# Tuning a nanobody against ribosomal protein uS17

The target is uS17, a protein of the small ribosomal subunit, here from a bacterium of the Terrabacteria group.

Target sequence: MTFENRNNRKTLTGKVVSAQKTQKTIIVEVDRYKKHLLYGKRFKKTKRYAVHDEAQVAKVNDMVMIMETRPLSKTKHFRLYQVLSTASDVEKEAK

The site spans several β-strands and nearby loops. It includes an exposed strand at Thr11 to Thr13, a basic patch around Arg32 and Arg42, a hydrophobic surface formed by Met63, Met65 and Leu84, and the flanking Phe3 and Asp89.

Starting nanobody: QVQLQESGGGLVQAGGSLRLSCAASGSDSEIDLWGWYRQAPGKQRELVAHSYRSYYRYYADSVKGRFTISRDNAKNTVYLQMNSLKPEDTAVYYCNAVIADDYGYNNHYWGQGTQVTVSS

A model of the two together, with the target as the first chain:
């Protein structure tokens, strides 16, 4: 598995929550935590992206990196760049 | 500006162990995604292991059961414990940190690398 980003295209990392094989589309959930200056607490922000998976390699619960591309449809502006982990390889760690 | 510094590389005999460390400086927030990559001469850089938040850890098939990634968020440090080392593990090892910018997009930061050489 290799990594390359030659044109500094924007990437996001998230978890696959849906895979639509007939549409070559996965839904990727991307979490962010923002610190609120007034309260000092971190607030979770979650956004879901429709992502093109041409090779149909991503599965639900995989962690993936997605990359901006020209719009493939009204809502699909990202493609699968890299599968970072599979559900079978995921190891949860409480800390 | 986020800066990463690897340490812990060196020369070791096959079957031996090394522990790599990578400390981040200049970051106000916790790092969501830590990674260890390696690059042997004449080859492309490849993913070895990564840790996404506290929940997700991934290992390349070639290192499963031998390598363990861990992190210490209080020290902004990631580790790679490498056991049962083989000559094919010889490479420059790079740490990678991924931090979202104000718009939620990833920025990748890389260390300078640390050499691991495994002799037979």

Residues are numbered sequentially along each chain, not by an antibody scheme. All structures and effects on binding described here are computed, not measured. Each step modifies the working design, the best one so far, and is compared with it.

## 1. Y59D/D102Y

This pair is predicted to bind better. In CDR3, Asp102 only grazed the target's Lys34, whereas Tyr102 lies against target Tyr33, plausibly a more useful contact. Position 59 in CDR2 stays peripheral. The pose also shifts, bringing binder Leu33 and Tyr52 onto target Leu84, so neither change can take sole credit. Both enter the working design.

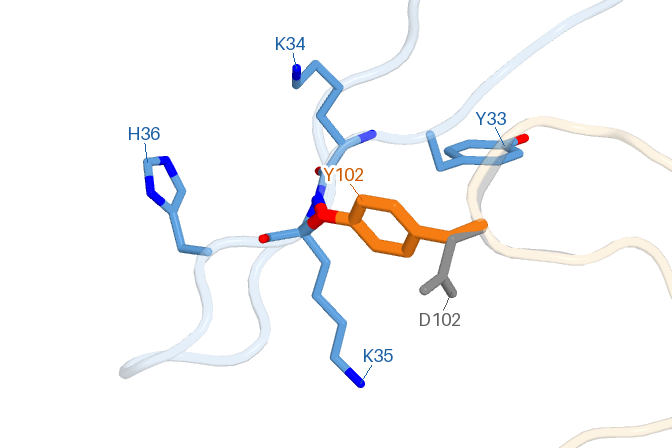
D102Y near target Tyr33 and Lys34, with the old binder overlaid on the new pose; old side chains are gray, new ones orange and target residues blue. Throughout, dashed lines are the polar contacts of just the one model drawn; the text follows the consensus of the predictions, so the two can differ.

## 2. Y103D

Y103D is expected to enhance affinity. The CDR3 tyrosine hardly reached the target's Arg32. Aspartate forms a salt bridge with target Lys34, and a backbone hydrogen bond links it to Arg32, while neighboring Tyr102 gains contact with target Arg42. A short acidic side chain seems well matched to this basic patch, and the change is kept.

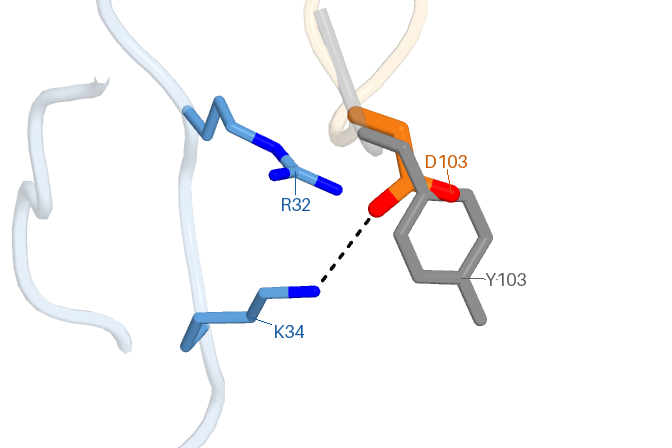
Y103D beside target Arg32 and Lys34.

## 3. D103N/H108Y

The predicted effect is negative. Neutral Asn103 retains the hydrogen bond to target Arg32 but gives up the salt bridge to Lys34. Further along CDR3, Tyr108 bonds to target Thr11 as histidine did, yet loses contact with Met65. Either loss could matter, and the pair is dropped.

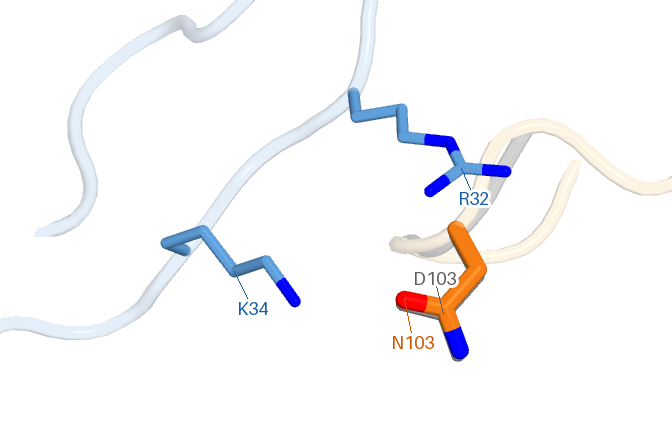
D103N with target Arg32 and Lys34.

## 4. S54D/N106G

By the model, this variant is far less likely to bind. Binder Ser54 had no stable contact, but Asn106 paired backbones with target Thr11, hydrogen-bonded to Thr11 and Thr13, and rested against Leu12. Glycine removes that side chain and may loosen CDR3. The variant cannot be placed reliably, so this explanation is tentative.

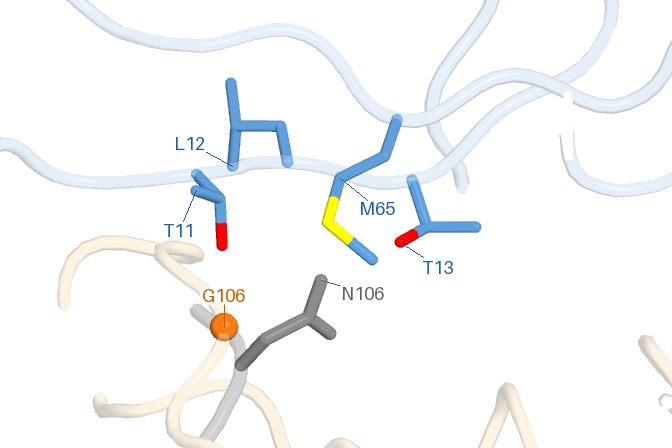
N106G by target Thr11, Leu12 and Thr13.

## 5. Y52I/Y55R

These CDR2 changes are predicted to bind worse. Ile52 keeps the tyrosine's contacts with target Met63 and Leu84 but no longer reaches Thr13. Tyr55 covered target Ser85, Asp89 and Val90, while arginine merely brushes Glu93. The pose moves and binder Arg57 loses its salt bridge to Asp89, suggesting that one or both rings help seat the loop.

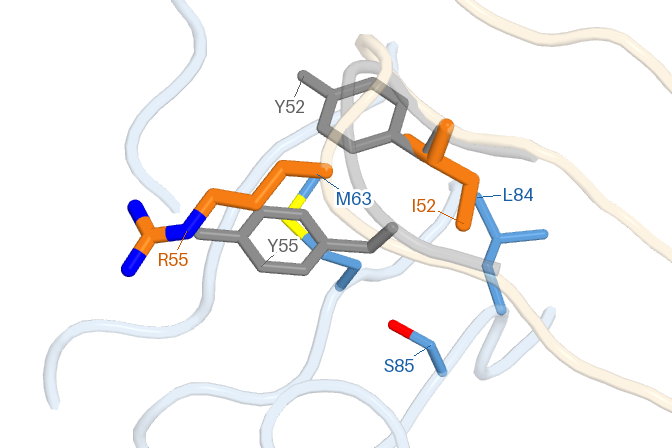
Y52I/Y55R near target Met63, Leu84 and Ser85, with the old binder overlaid on the new pose.

## 6. Y52I/N106L

This combination is predicted to be severely damaging. No dependable binding geometry emerges, so the new contacts are unknown. Leucine is close to asparagine in size, but its side chain cannot hydrogen-bond to target Thr11 and Thr13. Ile52 allowed a defined pose in step 5, which casts suspicion on Leu106 without isolating it.

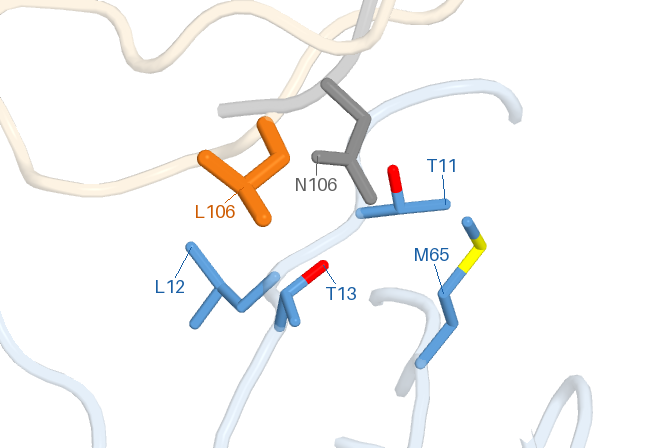
N106L next to target Thr11, Leu12 and Thr13.

## 7. L33K/G104A

Together these are expected to reduce affinity. In CDR1, Lys33 preserves the contact with target Leu84 and adds Met65 and a hydrogen bond to Gln82, while binder His50 loses its own bond to Gln82. Ala104 presses on target Arg32, where glycine only skimmed the surface, and binder Asn106 parts from Leu12. A charge on a hydrophobic surface or a crowded CDR3 could outweigh the new contacts.

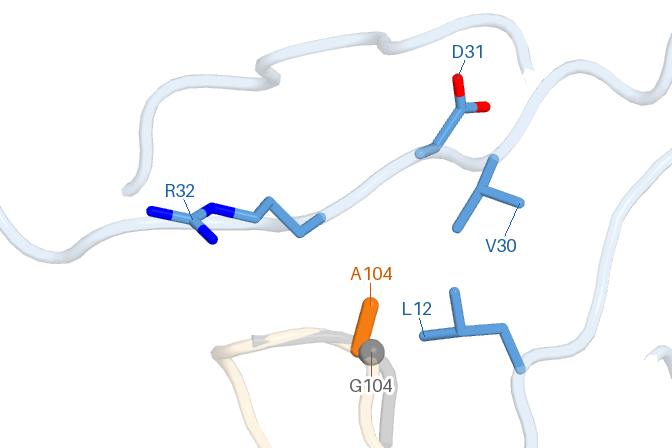
G104A among target Leu12, Val30, Asp31 and Arg32.

## 8. D101E/N106E

The predicted effect is strongly negative. Binder position 101 makes no lasting contact with either side chain. Glu106 keeps asparagine's interactions with target Thr11 to Thr13 and even bonds to the Thr13 backbone. However, the pose shifts, breaking binder Tyr102's backbone pairing with target Tyr33 and Arg57's salt bridge to target Asp89. The longer side chain may satisfy its neighbors at the expense of the overall fit.

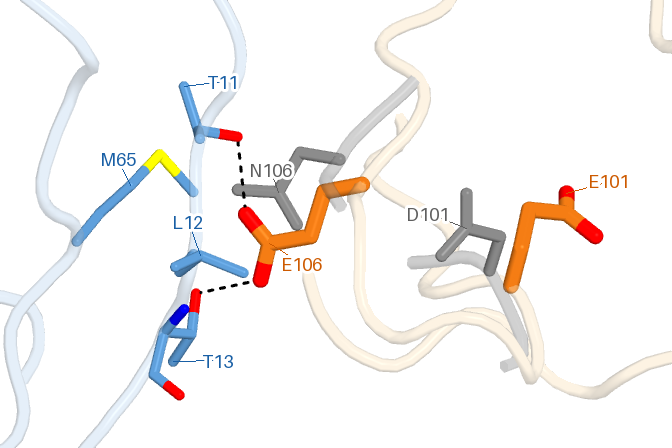
D101E/N106E, shown with target Thr11, Leu12, Thr13 and Met65.

## 9. L33Y

The model finds L33Y less likely to bind. Tyrosine keeps leucine's contact with target Leu84 and adds a hydrogen bond to Gln82. But the nanobody repositions: its Tyr55 leaves target Asp89 and Val90, and its Arg57 salt bridge breaks. Like lysine, tyrosine is longer and more polar than leucine, which may fit this spot poorly.

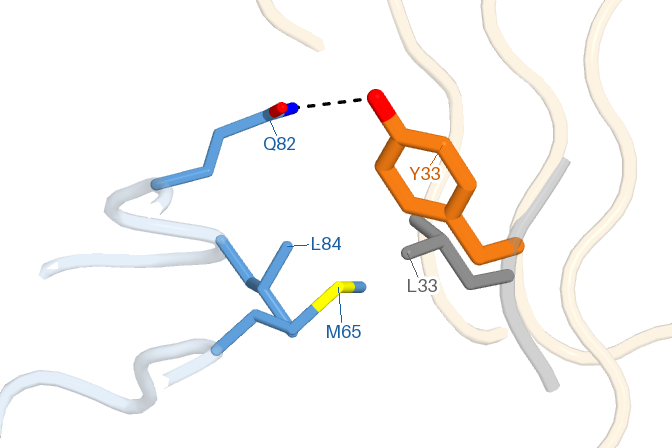
L33Y against target Met65, Gln82 and Leu84.

## 10. Y102L/H108F

These changes are predicted to be advantageous. Leu102 maintains the backbone pairing with target Tyr33 and the contacts with Tyr33 and Arg42, giving up a hydrogen bond to the latter. Phe108 trades histidine's bond to target Thr11 for contact with Phe3 and stays on Met65. Framework Arg45 gains a backbone bond to Phe3, although binder Asp103 lets go of Lys34.

Better nonpolar packing is a plausible cause. Both changes join the working design, in which Asp103 forms its salt bridge with target Arg32.

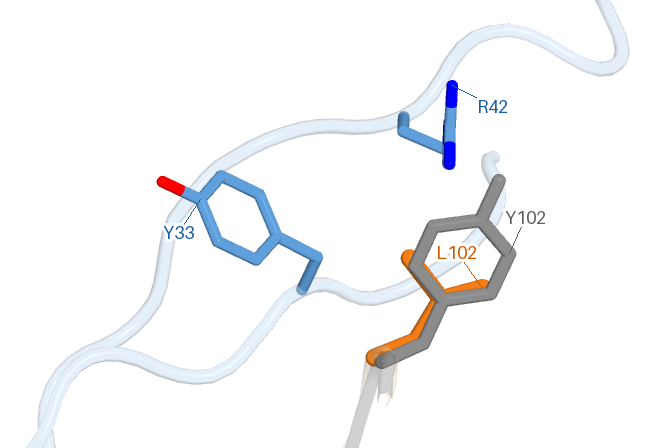
Y102L beside target Tyr33 and Arg42.

## 11. Y56W

Y56W is predicted to bind much worse. The CDR2 tyrosine leaned on target Lys92, whereas tryptophan sits against Ser85. The binder also loses Arg57's salt bridge to target Asp89 and Arg45's backbone bond to target Phe3. The larger ring appears hard to accommodate without disturbing other parts of the interface.

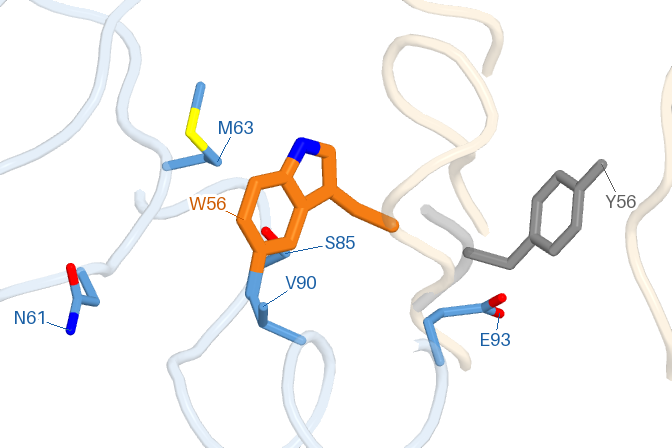
Y56W near target Met63, Ser85 and Val90, with the old binder overlaid on the new pose.

## 12. Y56F

Phenylalanine is predicted to be tolerated, with essentially no change in binding. Its contact with target Lys92 is fainter than tyrosine's, and binder Phe108 picks up Thr11. Taken with the tryptophan result, this suggests that ring size matters more here than the hydroxyl. The working design retains Tyr56.

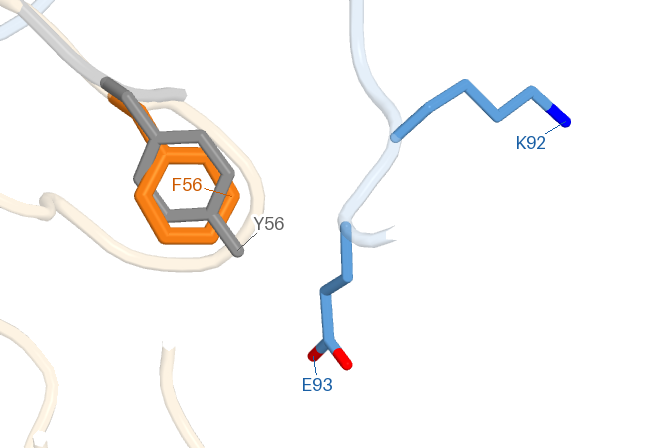
Y56F with target Lys92 and Glu93.

## 13. Y55R/L102N

A large reduction in affinity is expected. Arg55 finds no steady partner, abandoning the tyrosine's contacts with target Ser85, Asp89 and Val90. Asn102 loses leucine's backbone pairing and packing at target Tyr33, as well as its contact with Arg42. With both CDR2 and CDR3 loosened, the pose shifts, and the blame cannot be divided.

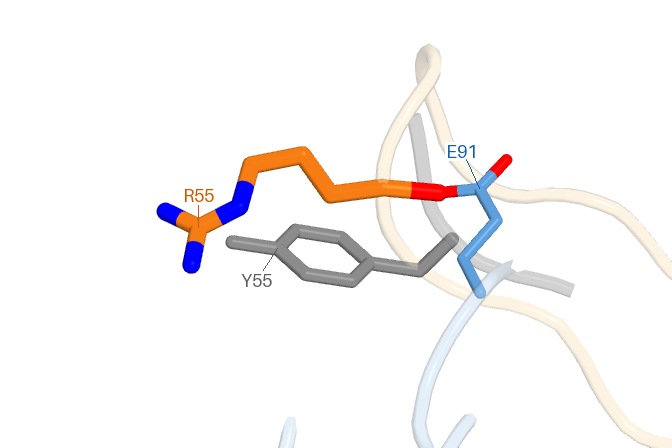
Y55R near target Glu91, with the old binder overlaid on the new pose.

## 14. D59T/V98T

This pair is predicted to be highly damaging. Binder Asp59 had only a glancing contact with target Gln82, and threonine has none. In CDR3, Val98 touched target Met65, but the similarly shaped Thr98 does not. Binder His50 also loses its hold on Gln82 and Leu84. Replacing a methyl with a hydroxyl beside methionine may be costly, though position 59 could contribute too.

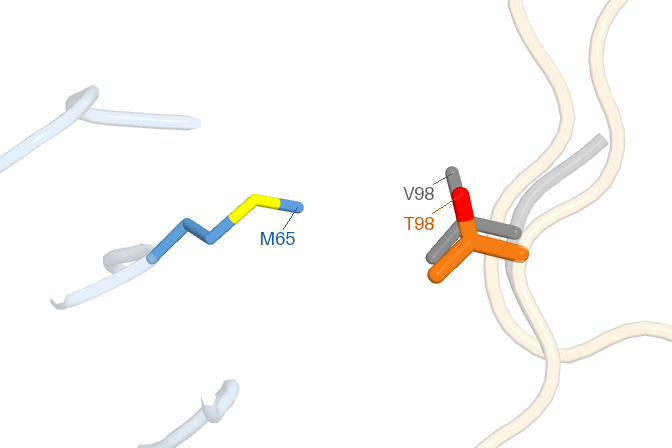
V98T next to target Met65.

## 15. L102P/N106Y

By the model, binding becomes far less likely. The complex is too uncertain to read new contacts from. Proline lacks the backbone NH that binder Leu102 could offer target Tyr33, and tyrosine is much bulkier than the asparagine fitted against target Thr11 to Thr13. Both of these CDR3 attachments may be disrupted.

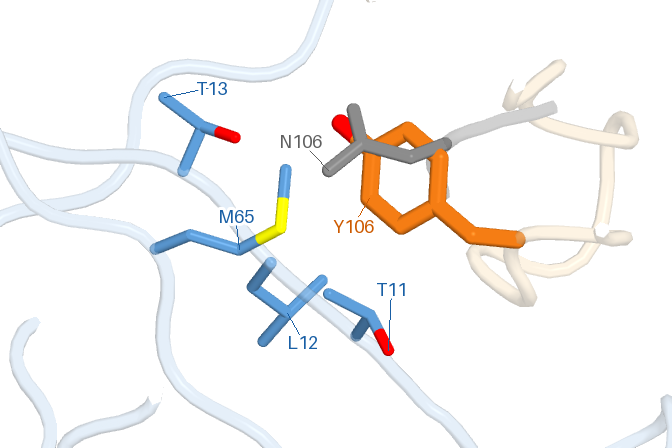
N106Y by target Thr11, Leu12 and Thr13.

## 16. Y58G

The predicted effect is neutral. Neither tyrosine nor glycine at this CDR2 position engages the target consistently, which probably explains why the ring is dispensable. Elsewhere, binder His50 loses its bond to target Gln82 and Phe108 gains contact with target Thr11. The change is not adopted.

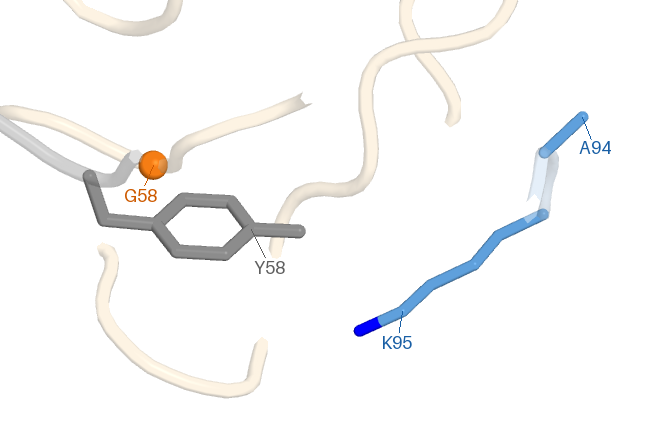
Y58G with target Ala94 and Lys95.

## 17. Y105H/F108D

The variant is predicted to bind worse. In CDR3, His105 keeps tyrosine's contact with target Leu12 but not Lys10, and Asp108 leaves target Phe3 and Met65 altogether. As the pose shifts, framework Tyr37, Arg45 and Leu47 lose their contacts with the target's N-terminus. A carboxylate seems a poor substitute for a ring on this hydrophobic surface.

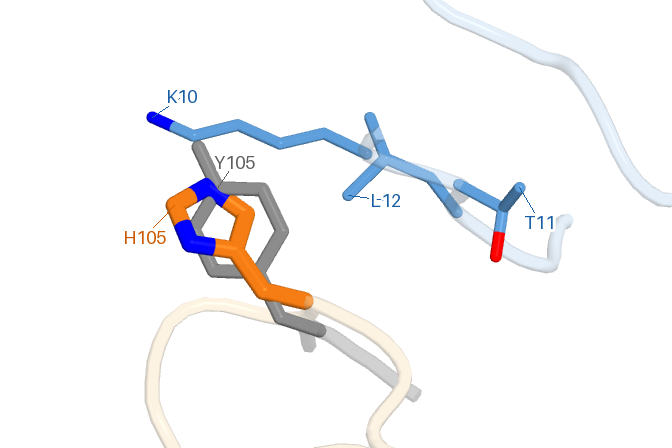
Y105H beside target Lys10, Thr11 and Leu12.

## 18. R57I/D103E

These changes are expected to reduce affinity. Ile57 replaces the binder's salt bridge to target Asp89 with a contact on Lys92. Glu103 has a backbone hydrogen bond with target Arg32 but lacks aspartate's salt bridge, despite carrying the same charge. Losing either ion pair could explain the result, and reach may matter as well as charge at 103.

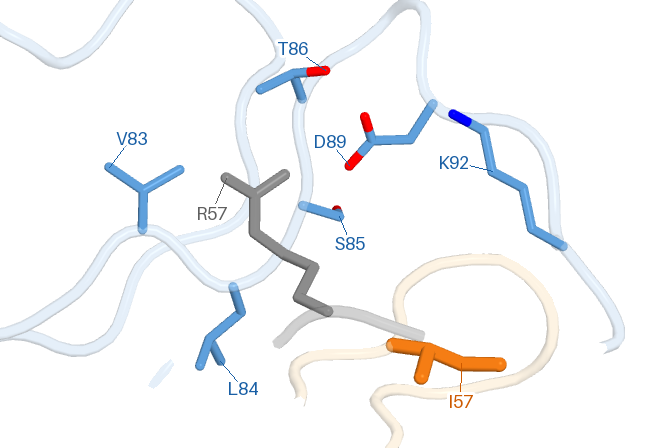
R57I near target Ser85, Asp89 and Lys92.

## 19. R57L/Y105D

The model makes this pair less likely to bind. Leu57 cannot form arginine's salt bridge and scarcely meets target Asp89. Asp105 gains a salt bridge to target Lys10 but loses the ring's contact with Leu12, and binder Asp103 separates from Arg32. The new ion pair apparently fails to compensate, so the working design stands.

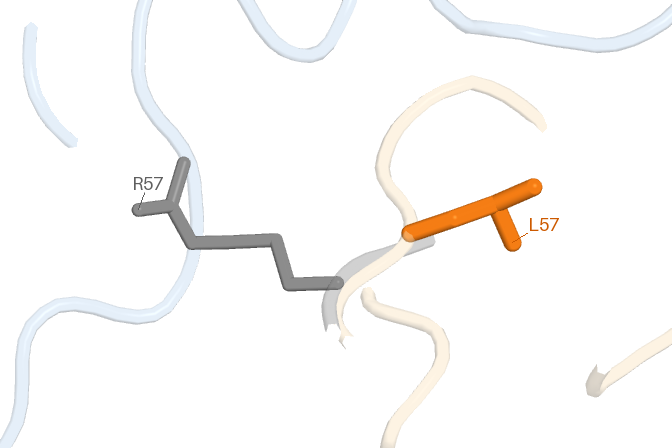
R57L, with the old binder overlaid on the new pose and no target residue close enough to draw.

## The final design

The best design comes from step 10 and carries Y59D/D102L/Y103D/H108F relative to the start. It is predicted to bind far better than the starting nanobody, with a confidently modelled interface.

Final sequence: QVQLQESGGGLVQAGGSLRLSCAASGSDSEIDLWGWYRQAPGKQRELVAHSYRSYYRYDADSVKGRFTISRDNAKNTVYLQMNSLKPEDTAVYYCNAVIADLDGYNNFYWGQGTQVTVSS

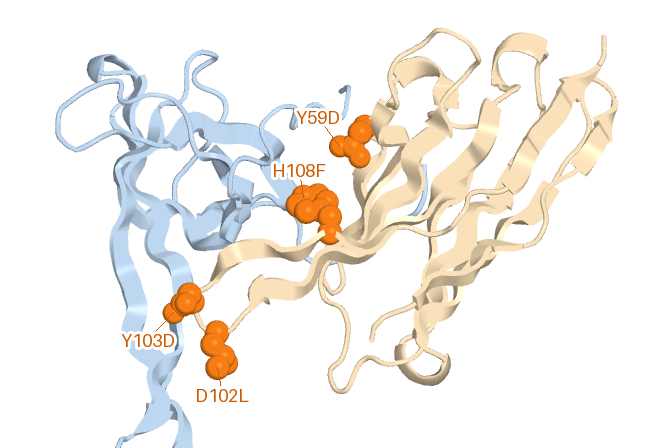
The final complex, with the target pale blue, the binder pale orange and the changed side chains as orange spheres.

## What this target wants

In CDR3, the predictions favor Asn106 against the target's Thr11 to Thr13 strand. Every replacement was part of a variant predicted to bind much worse, though none was tested alone. They also favor leucine or tyrosine at 102, pairing backbones with target Tyr33, and aspartate at 103 for the basic Arg32 and Lys34. Tyr105 covers target Lys10 and Leu12, while nonpolar Val98 and Phe108 suit Met65. Phe108 also joins framework Tyr37 and Trp110 around target Phe3.

Across CDR1 and CDR2, the model prefers Leu33, His50 and Tyr52 around target Leu84, Tyr55 over Ser85, Asp89 and Val90, and Arg57 opposite Asp89. Position 56 accepts tyrosine or phenylalanine, and 58 can do without its ring.

The predictions argue against extra bulk at binder positions 33 and 56 and, less directly, against polar groups at 98 and 108 or the loss of charge at 57 and 103. Above all, they discourage adding a local contact at the price of displacing the rest of the interface.